Biochemist: The target is a Methyloversatilis protein of the alkyl hydroperoxide reductase/thiol-specific antioxidant/Mal allergen family. Its sequence is: MFLLRSLFAALVLMSVPPTMADELRVQAPQALPAGSAAGLAPLLAPYAGKPLLINFWASWCEPCREEIPALAALHARGIRVLTVAVADREADAQRFLGGAGPGLPLAHDRDQKLSRALGVTLLPYSLVLDARHRVVARVEGAQDWTDASVIATLNRLMQ

The starting binder is a nanobody: QVQLVETGGGSVQAGDSLTLSCAASERTESLPLIGWYRQVPGKEREPVAALGISTDSINYADSVEGRFTISRDNAKNTMYLRMSSLKPEDTAVYYCAAWGRVSPSASRLYWGQGTQVTVSS

Predicted starting complex, target first:
């Protein structure tokens, strides 16, 4: 008798899914904001014509640090990953990434000009770019990059 | 929700000192990164100083290093920016900011309302 009312109350309290920060949100291709072009152009130049996952993180950001090993594993398997350290000391970012994410490319957005131009106000944050460097997916918050359905979606979007 | 309120702005002469305060609505030792930014009219907001909790490190913009000091008083949930040897180029609206954890999987950036600092030559 009381079990049904407890389940109903629990379901109402759980109506706001915590997974909003974890979801890989696929979208129609959208050009990067014009205001981001100056900061992104040097970072994207090595990847001309190639799809790219961009991950915004910081060494002081615990959920960011926790996902770095899985991003390194994706990169080692041939999924192009670029990491961008936001509001972080370059030495601190380099030191953490060298230990937990060997082989991951690292760029620095020390003054947050790039992250602000992209509307990044939450870390970690990821953008998936197609071969024309249009945004085709995003993640707000940490993602399980080892999840098979996530990997399948990345492979489909980043052909 | 993290709320941040700056005080201590004003008009001073070049060479003077000024201390800004930022009161936080949450415990400052719970905020992984706190800091100060400034904005000159017509320019983008730029970082001035940052203080990390998890890295136990302090970072200053090159233009203020040696002249400005960021600190915190955890008992008062307040951070400070002590500015010395002020120059006319330091004239700006100063904002305190904090990255605060909003869930196990994310941190979010919060801003204060800003306080004006004007340095006359």
């Amino acid at each position: 008798m009381f079990l049904l009312r407890s389940l109903f109350a629990a379901l109402v309290l759980m109506s706001v899914p915590p997974t909003m920060a974890d979801e890989l949100r696929v979208q129609a291709p959208q050009a990067l904001p014009a205001g981001s072009a100056a900061g992104l152009a040097p970072l994207l130049a090595p990847y001309a014509g190639k799809p790219l996952l961009i991950n915004f993180w910081a060494s002081w950001c615990e959920p960011c640090r926790e996902e770095i090993p899985a991003l390194a594993a994706l990169h080692a398997r041939g999924i192009r990953v670029l990491t961008v350290a936001v509001a972080d000391r370059e030495a601190d970012a380099q030191r953490f990434l060298g230990g937990a994410g060997p082989g991951l490319p690292l760029a620095h957005d020390r003054d947050q000009k790039l992250s602000r131009a992209l509307g990044v106000t939450l870390l970690p944050y990821s953008l998936v770019l197609d071969a024309r460097h249009r945004v085709v997916a995003r993640v707000e918050g940490a993602q399980d990059w080892t999840d098979a359905s996530v990997i399948a979606t990345l492979n489909r979007l980043m052909q | 929700q993290v709320q941040l309120v700056e005080t201590g702005g004003g008009s001073v002469q070049a060479g003077d000192s000024l201390t800004l305060s930022c009161a936080a609505s949450e415990r400052t030792e719970s905020l992984p990164l706190i800091g100060w930014y400034r904005q000159v009219p017509g320019k983008e907001r730029e970082p001035v100083a940052a203080l990390g909790i998890s890295t136990d490190s302090i970072n200053y913009a090159d233009s203020v290093e040696g002249r400005f000091t960021i600190s915190r008083d955890n008992a008062k949930n307040t951070m400070y920016l002590r500015m010395s040897s002020l120059k006319p180029e330091d004239t700006a609206v100063y904002y305190c900011a904090a990255w605060g954890r909003v869930s196990p999987s994310a941190s979010r950036l919060y801003w204060g309302q800003g306080t004006q600092v004007t340095v006359s030559s």

Where does it sit?

Structural biologist: Over target Trp60 and the loop carrying Thr121, Leu122 and Leu123. The binder's Pro32 and Leu33 in CDR1 and Trp99 in CDR3 lie against that tryptophan. Its CDR3 residues Ser105, Ser107 and Leu109 form backbone hydrogen bonds with target Ala142, Leu123 and Thr121, respectively. All structures and outcomes here are computed predictions, untested by experiment.

Biochemist: Call the best binder so far the template. Does mutating it with Leu109Thr hurt binding?

Structural biologist: Yes, predicted binding suffers badly. Leucine's backbone pairs with target Thr121, whereas the threonine candidate cannot be placed reliably on the target. A smaller, polar, beta-branched side chain may unsettle this part of CDR3.

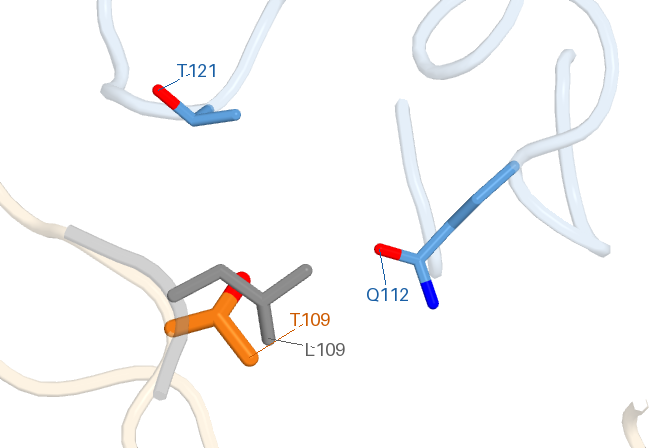
Binder Leu109Thr, with the old side chain gray, the new one orange, and target Gln112 and Thr121 blue. Dashes in these pictures mark polar contacts in a single prediction; some don't hold up in repeat predictions, and the text doesn't count them.

Biochemist: Is Leu109His worth synthesizing for tighter binding?

Structural biologist: No, it is expected to bind far worse. Again, the pose with the bond to target Thr121 gives way to an uncertain one. Histidine isn't beta-branched, so losing leucine's shape and hydrophobicity is the likelier common cause.

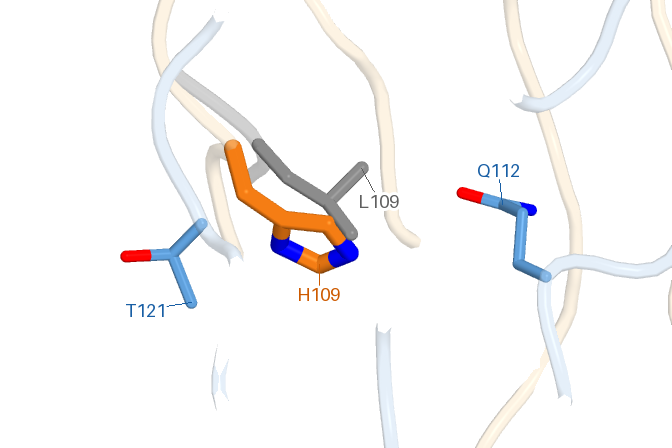
Binder Leu109His beside target Gln112 and Thr121.

Biochemist: Does Ser105Arg favor or disfavor binding?

Structural biologist: It favors predicted binding and becomes the template. Like serine, arginine rests on target Ala142 and pairs with its backbone. Meanwhile, binder Arg101 gains contact with target Pro63. CDR3 may settle better, though the mutated residue's own contacts don't explain the gain.

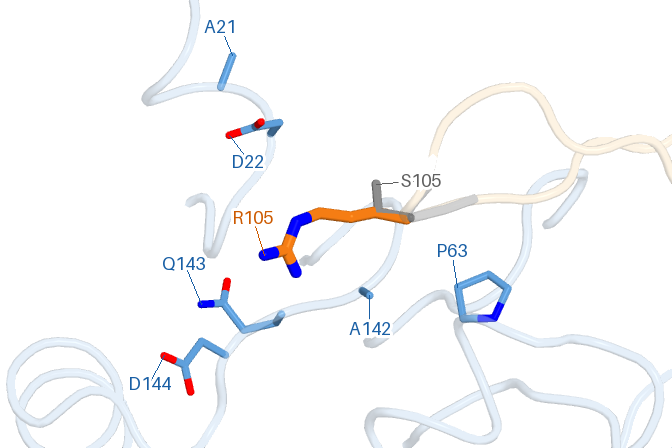
Binder Ser105Arg with target Asp22, Pro63 and Ala142.

Biochemist: After Leu33Arg+Ser57Thr, does the nanobody bind more or less avidly?

Structural biologist: Less avidly, the prediction suggests. Arginine still meets target Trp60 and adds a hydrogen bond to the target's Ala87 backbone, but binder Pro32 loses its hold on the tryptophan. In CDR2, either residue at 57 only grazes target Arg89 and Asp92. Disturbed packing may outweigh the new bond, but neither mutation is isolated.

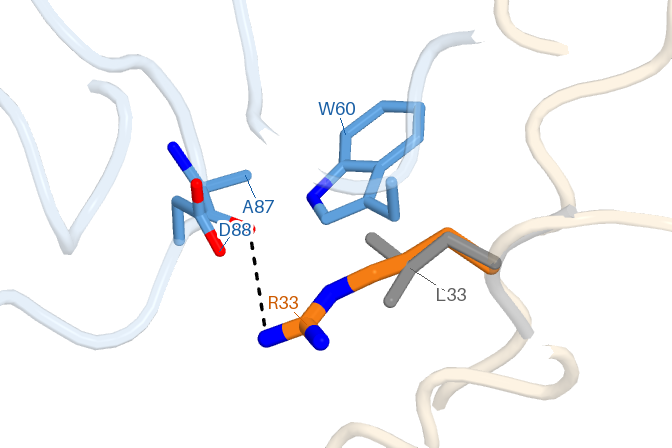
Binder Leu33Arg with target Trp60, Ala87 and Asp88.

Biochemist: What does Ile58Lys+Arg105Leu do to affinity?

Structural biologist: It lowers the computed affinity. Lysine gives up isoleucine's faint contact with target Arg89. Leucine keeps the packing and backbone bond with target Ala142 and also reaches target Ala21. Those small shifts don't clearly account for the loss.

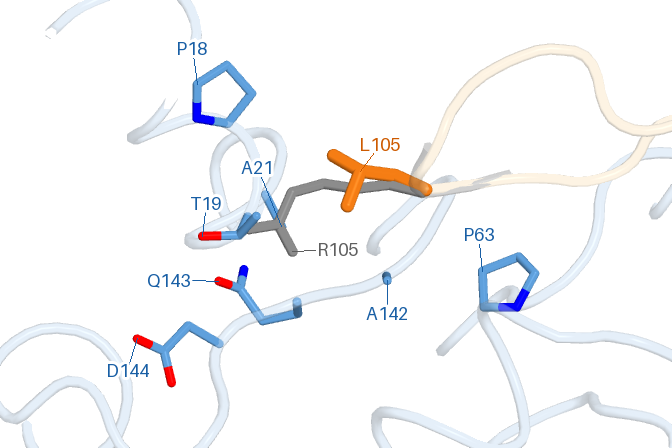
Binder Arg105Leu with target Ala21, Pro63 and Ala142.

Biochemist: Should Ser57Ala+Leu109Val count as a gain-of-binding candidate?

Structural biologist: No, the predicted loss is large. No dependable pose emerges, whereas the template has Ser57 skimming target Arg89 and Asp92, and Leu109 bonded to target Thr121. Earlier failures cast suspicion on position 109, even with a hydrophobic replacement, but Ser57Ala could contribute.

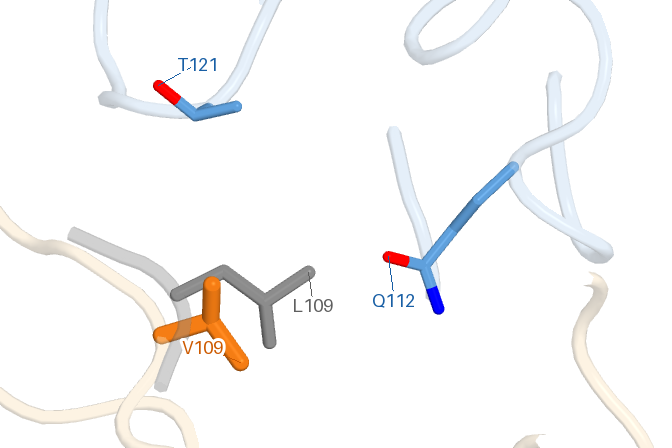
Binder Leu109Val near target Gln112 and Thr121.

Biochemist: Does Ile58Thr+Arg101Pro hurt binding?

Structural biologist: No, modelled binding is essentially unchanged, so the template stays. Proline forfeits arginine's salt bridge to target Glu62 and its contact with target Pro63, while target Thr121 loses its links to binder Trp99 and Leu109. Perhaps in compensation, binder Thr58 makes a backbone hydrogen bond to target Arg89, and binder Arg105 forms a salt bridge with target Asp22.

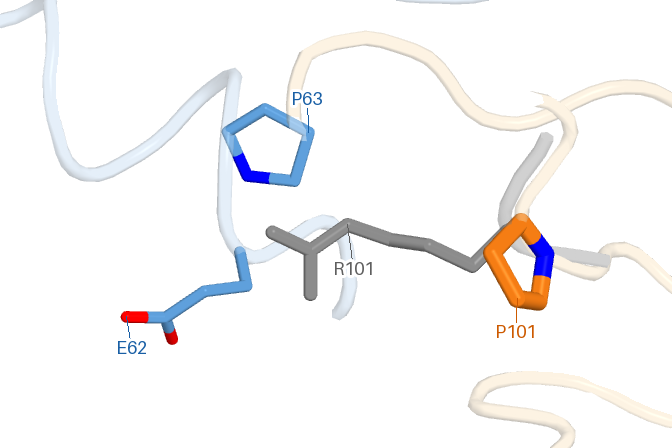
Binder Arg101Pro with target Glu62 and Pro63.

Biochemist: If I want tighter binding, is Pro32Gly+Ser57Ile worth making?

Structural biologist: No, it is predicted to bind much worse. Glycine scarcely reaches target Trp60, where proline sits snugly, and isoleucine merely brushes target Asp92. Binder Arg101 also leaves target Pro63. New contacts from binder Glu44, including a salt bridge to target Arg116, don't rescue it. Uncovering the tryptophan is a plausible cause, though the mutations come together.

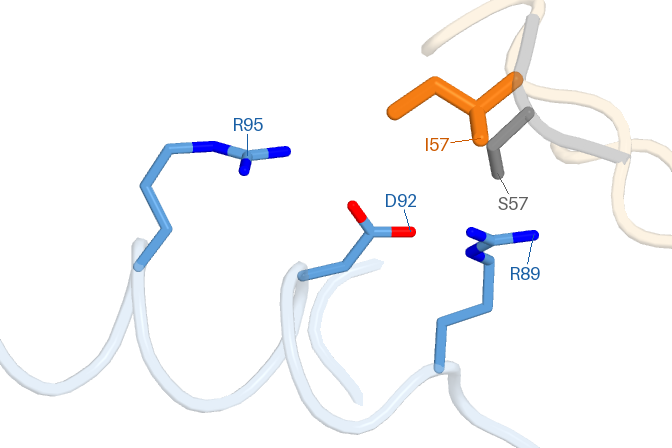
Binder Ser57Ile with target Arg89, Asp92 and Arg95.

Biochemist: Tell me whether Arg105Lys+Ala106Arg favors or disfavors binding.

Structural biologist: It disfavors binding in the model. Both new residues form salt bridges with target Asp22 while retaining their respective contacts with target Ala142 and Leu122. Binder Arg106 also bonds to the backbone of target Glu140. The contacts don't explain the decline; possibly confining a long, charged chain in alanine's place costs more than it returns.

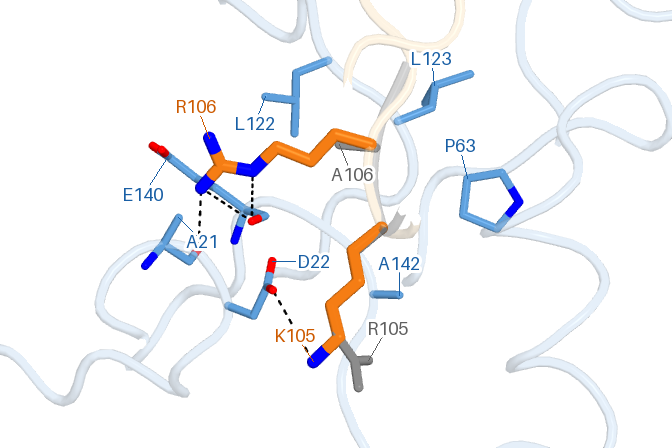
Binder Arg105Lys+Ala106Arg with target Asp22, Leu122, Glu140 and Ala142.

Biochemist: With Ser30Asn+Ser107Val, is binding more or less avid?

Structural biologist: More avid, by prediction, and both mutations join the template. Valine preserves the backbone bond to target Leu123 and adds packing against target Trp60, Cys61 and Leu123. Binder Leu109 now nestles against target Thr121, although binder Arg101 loses target Pro63. Neither residue at binder position 30 makes lasting contact, so I infer, without a single mutant to confirm it, that valine suits this nonpolar patch better than serine.

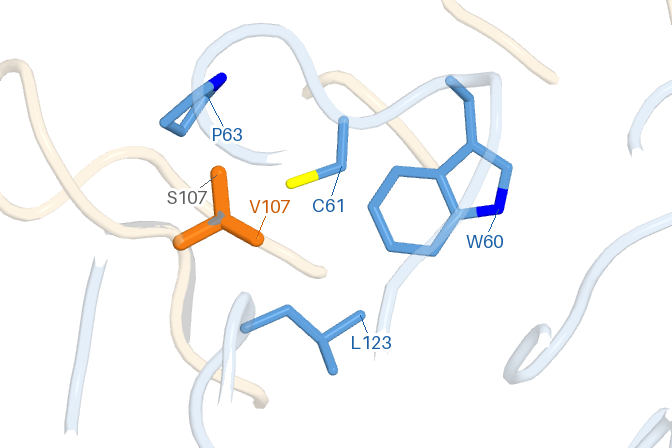
Binder Ser107Val with target Trp60, Cys61, Pro63 and Leu123.

Biochemist: How does Pro32Ser+Gly52Val affect affinity?

Structural biologist: It raises predicted affinity, and this candidate becomes the template. Serine maintains proline's contact with target Trp60, and valine reaches that ring from CDR2, where glycine has no stable contact. Binder Val107 no longer leans on the ring. The added hydrophobic cover from CDR2 may be what helps, but the credit belongs to the pair.

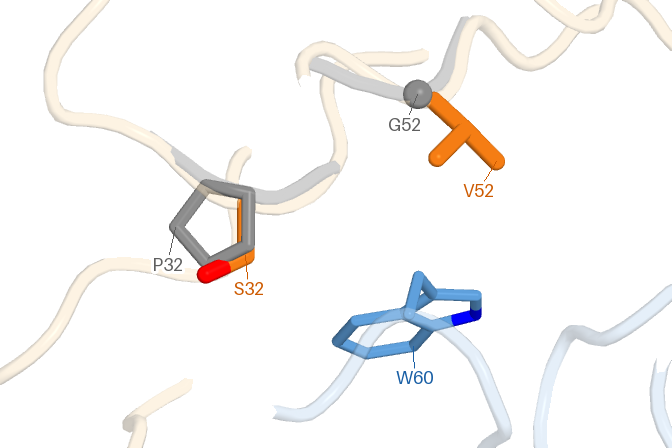
Binder Pro32Ser+Gly52Val beside target Trp60.

Biochemist: Is Arg105Leu alone a gain-of-binding mutation?

Structural biologist: No, it is computed to be neutral, so arginine stays. In this template, arginine has a salt bridge to target Glu23 and an extra hydrogen bond to the backbone of target Ala142. Leucine loses both but keeps the packing and backbone pairing with that alanine, suggesting the salt bridge is dispensable.

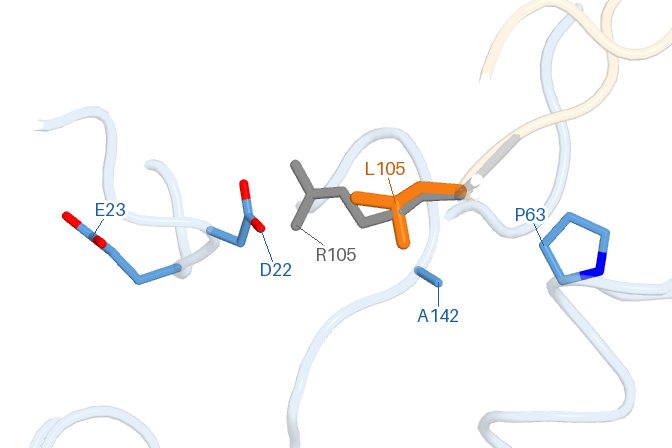
Binder Arg105Leu with target Asp22, Glu23, Pro63 and Ala142.

Biochemist: Does Leu33Thr+Leu109Phe hurt binding?

Structural biologist: Yes, severely, according to the prediction. Threonine hardly meets target Trp60, where leucine packs. Phenylalanine holds on to target Thr121 and also presses against target Gln112, which loses its packing with binder Tyr37. Thinner cover on the tryptophan, crowding by the new ring, or both could be responsible.

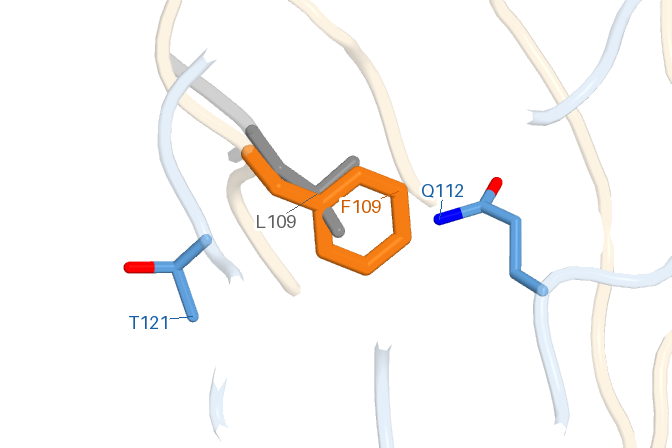
Binder Leu109Phe with target Gln112 and Thr121.

Biochemist: Would Leu33Trp+Val52Phe be worth synthesizing for tighter binding?

Structural biologist: Probably not; predicted binding looks unchanged, and the template stands. Both aromatics remain against target Trp60. The new tryptophan adds packing and a hydrogen bond at target Ala87, the phenylalanine reaches target Asp88 and Arg89, and binder Trp99 bonds to target Gln112. There seems to be room for bulk, but the smaller pair may already cover the ring adequately.

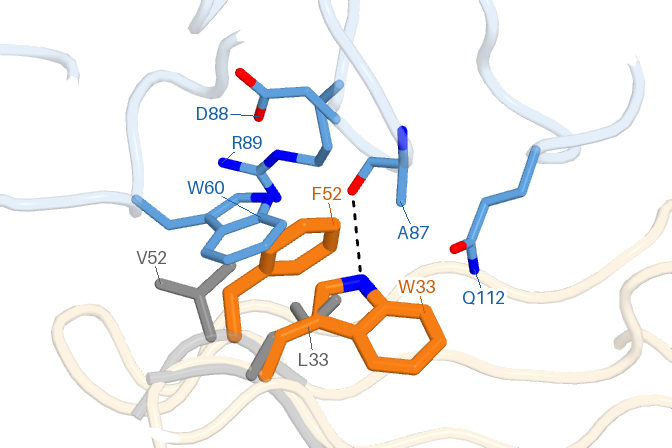
Binder Leu33Trp+Val52Phe with target Trp60, Ala87, Asp88 and Arg89.

Biochemist: Does Ile58Lys alone favor or disfavor binding?

Structural biologist: Neither, in the model, so isoleucine stays. Either residue only skims target Arg89, as fits a peripheral position, though binder Tyr37 loses packing with target Gln112. Ile58Lys and Arg105Leu are thus each neutral here but harmful together on an earlier template, which could reflect the combination or the background.

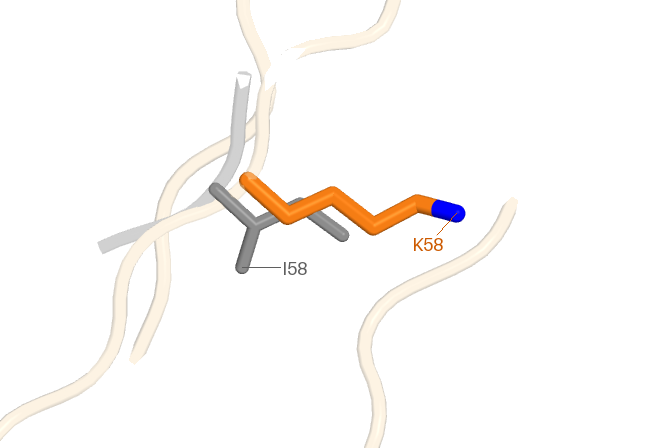
Close-up of binder Ile58Lys, with no target residue near enough to draw.

Biochemist: Which design is best overall?

Structural biologist: The one carrying Ser30Asn+Pro32Ser+Gly52Val+Ser105Arg+Ser107Val. It is predicted to bind far better than the starting nanobody, with a confidently modelled interface. Its sequence is: QVQLVETGGGSVQAGDSLTLSCAASERTENLSLIGWYRQVPGKEREPVAALVISTDSINYADSVEGRFTISRDNAKNTMYLRMSSLKPEDTAVYYCAAWGRVSPRAVRLYWGQGTQVTVSS

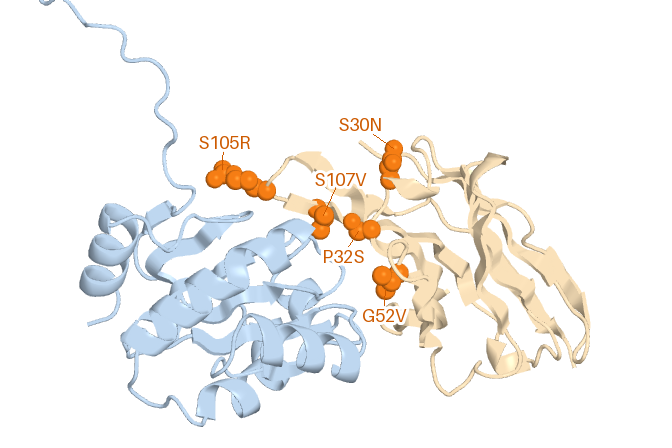
The final complex, with the target pale blue, the binder pale orange and the mutated side chains as orange spheres.

Biochemist: So what does this target want from a binder?

Structural biologist: The predictions favor close, largely nonpolar packing around target Trp60, supplied by binder Leu33, Val52 and Trp99, with Ser32 alongside. They also favor a CDR3 whose backbone pairs with target Ala142, Leu123 and Thr121. Within that loop, they support arginine at 105, with leucine comparable in the final background, a small alanine at 106, a compact hydrophobic valine at 107 and, above all, leucine at 109. The binder's framework adds support, with Tyr37, Arg45 and Pro47 meeting target Gln112, Arg116 and Asp111.

They argue against replacing binder Leu109, since every candidate that does so fares far worse. Less certainly, because the evidence comes from paired mutations, they discourage glycine at 32, arginine or threonine at 33, and arginine at 106. Extra salt bridges and larger aromatics bring no dependable gain in predicted affinity.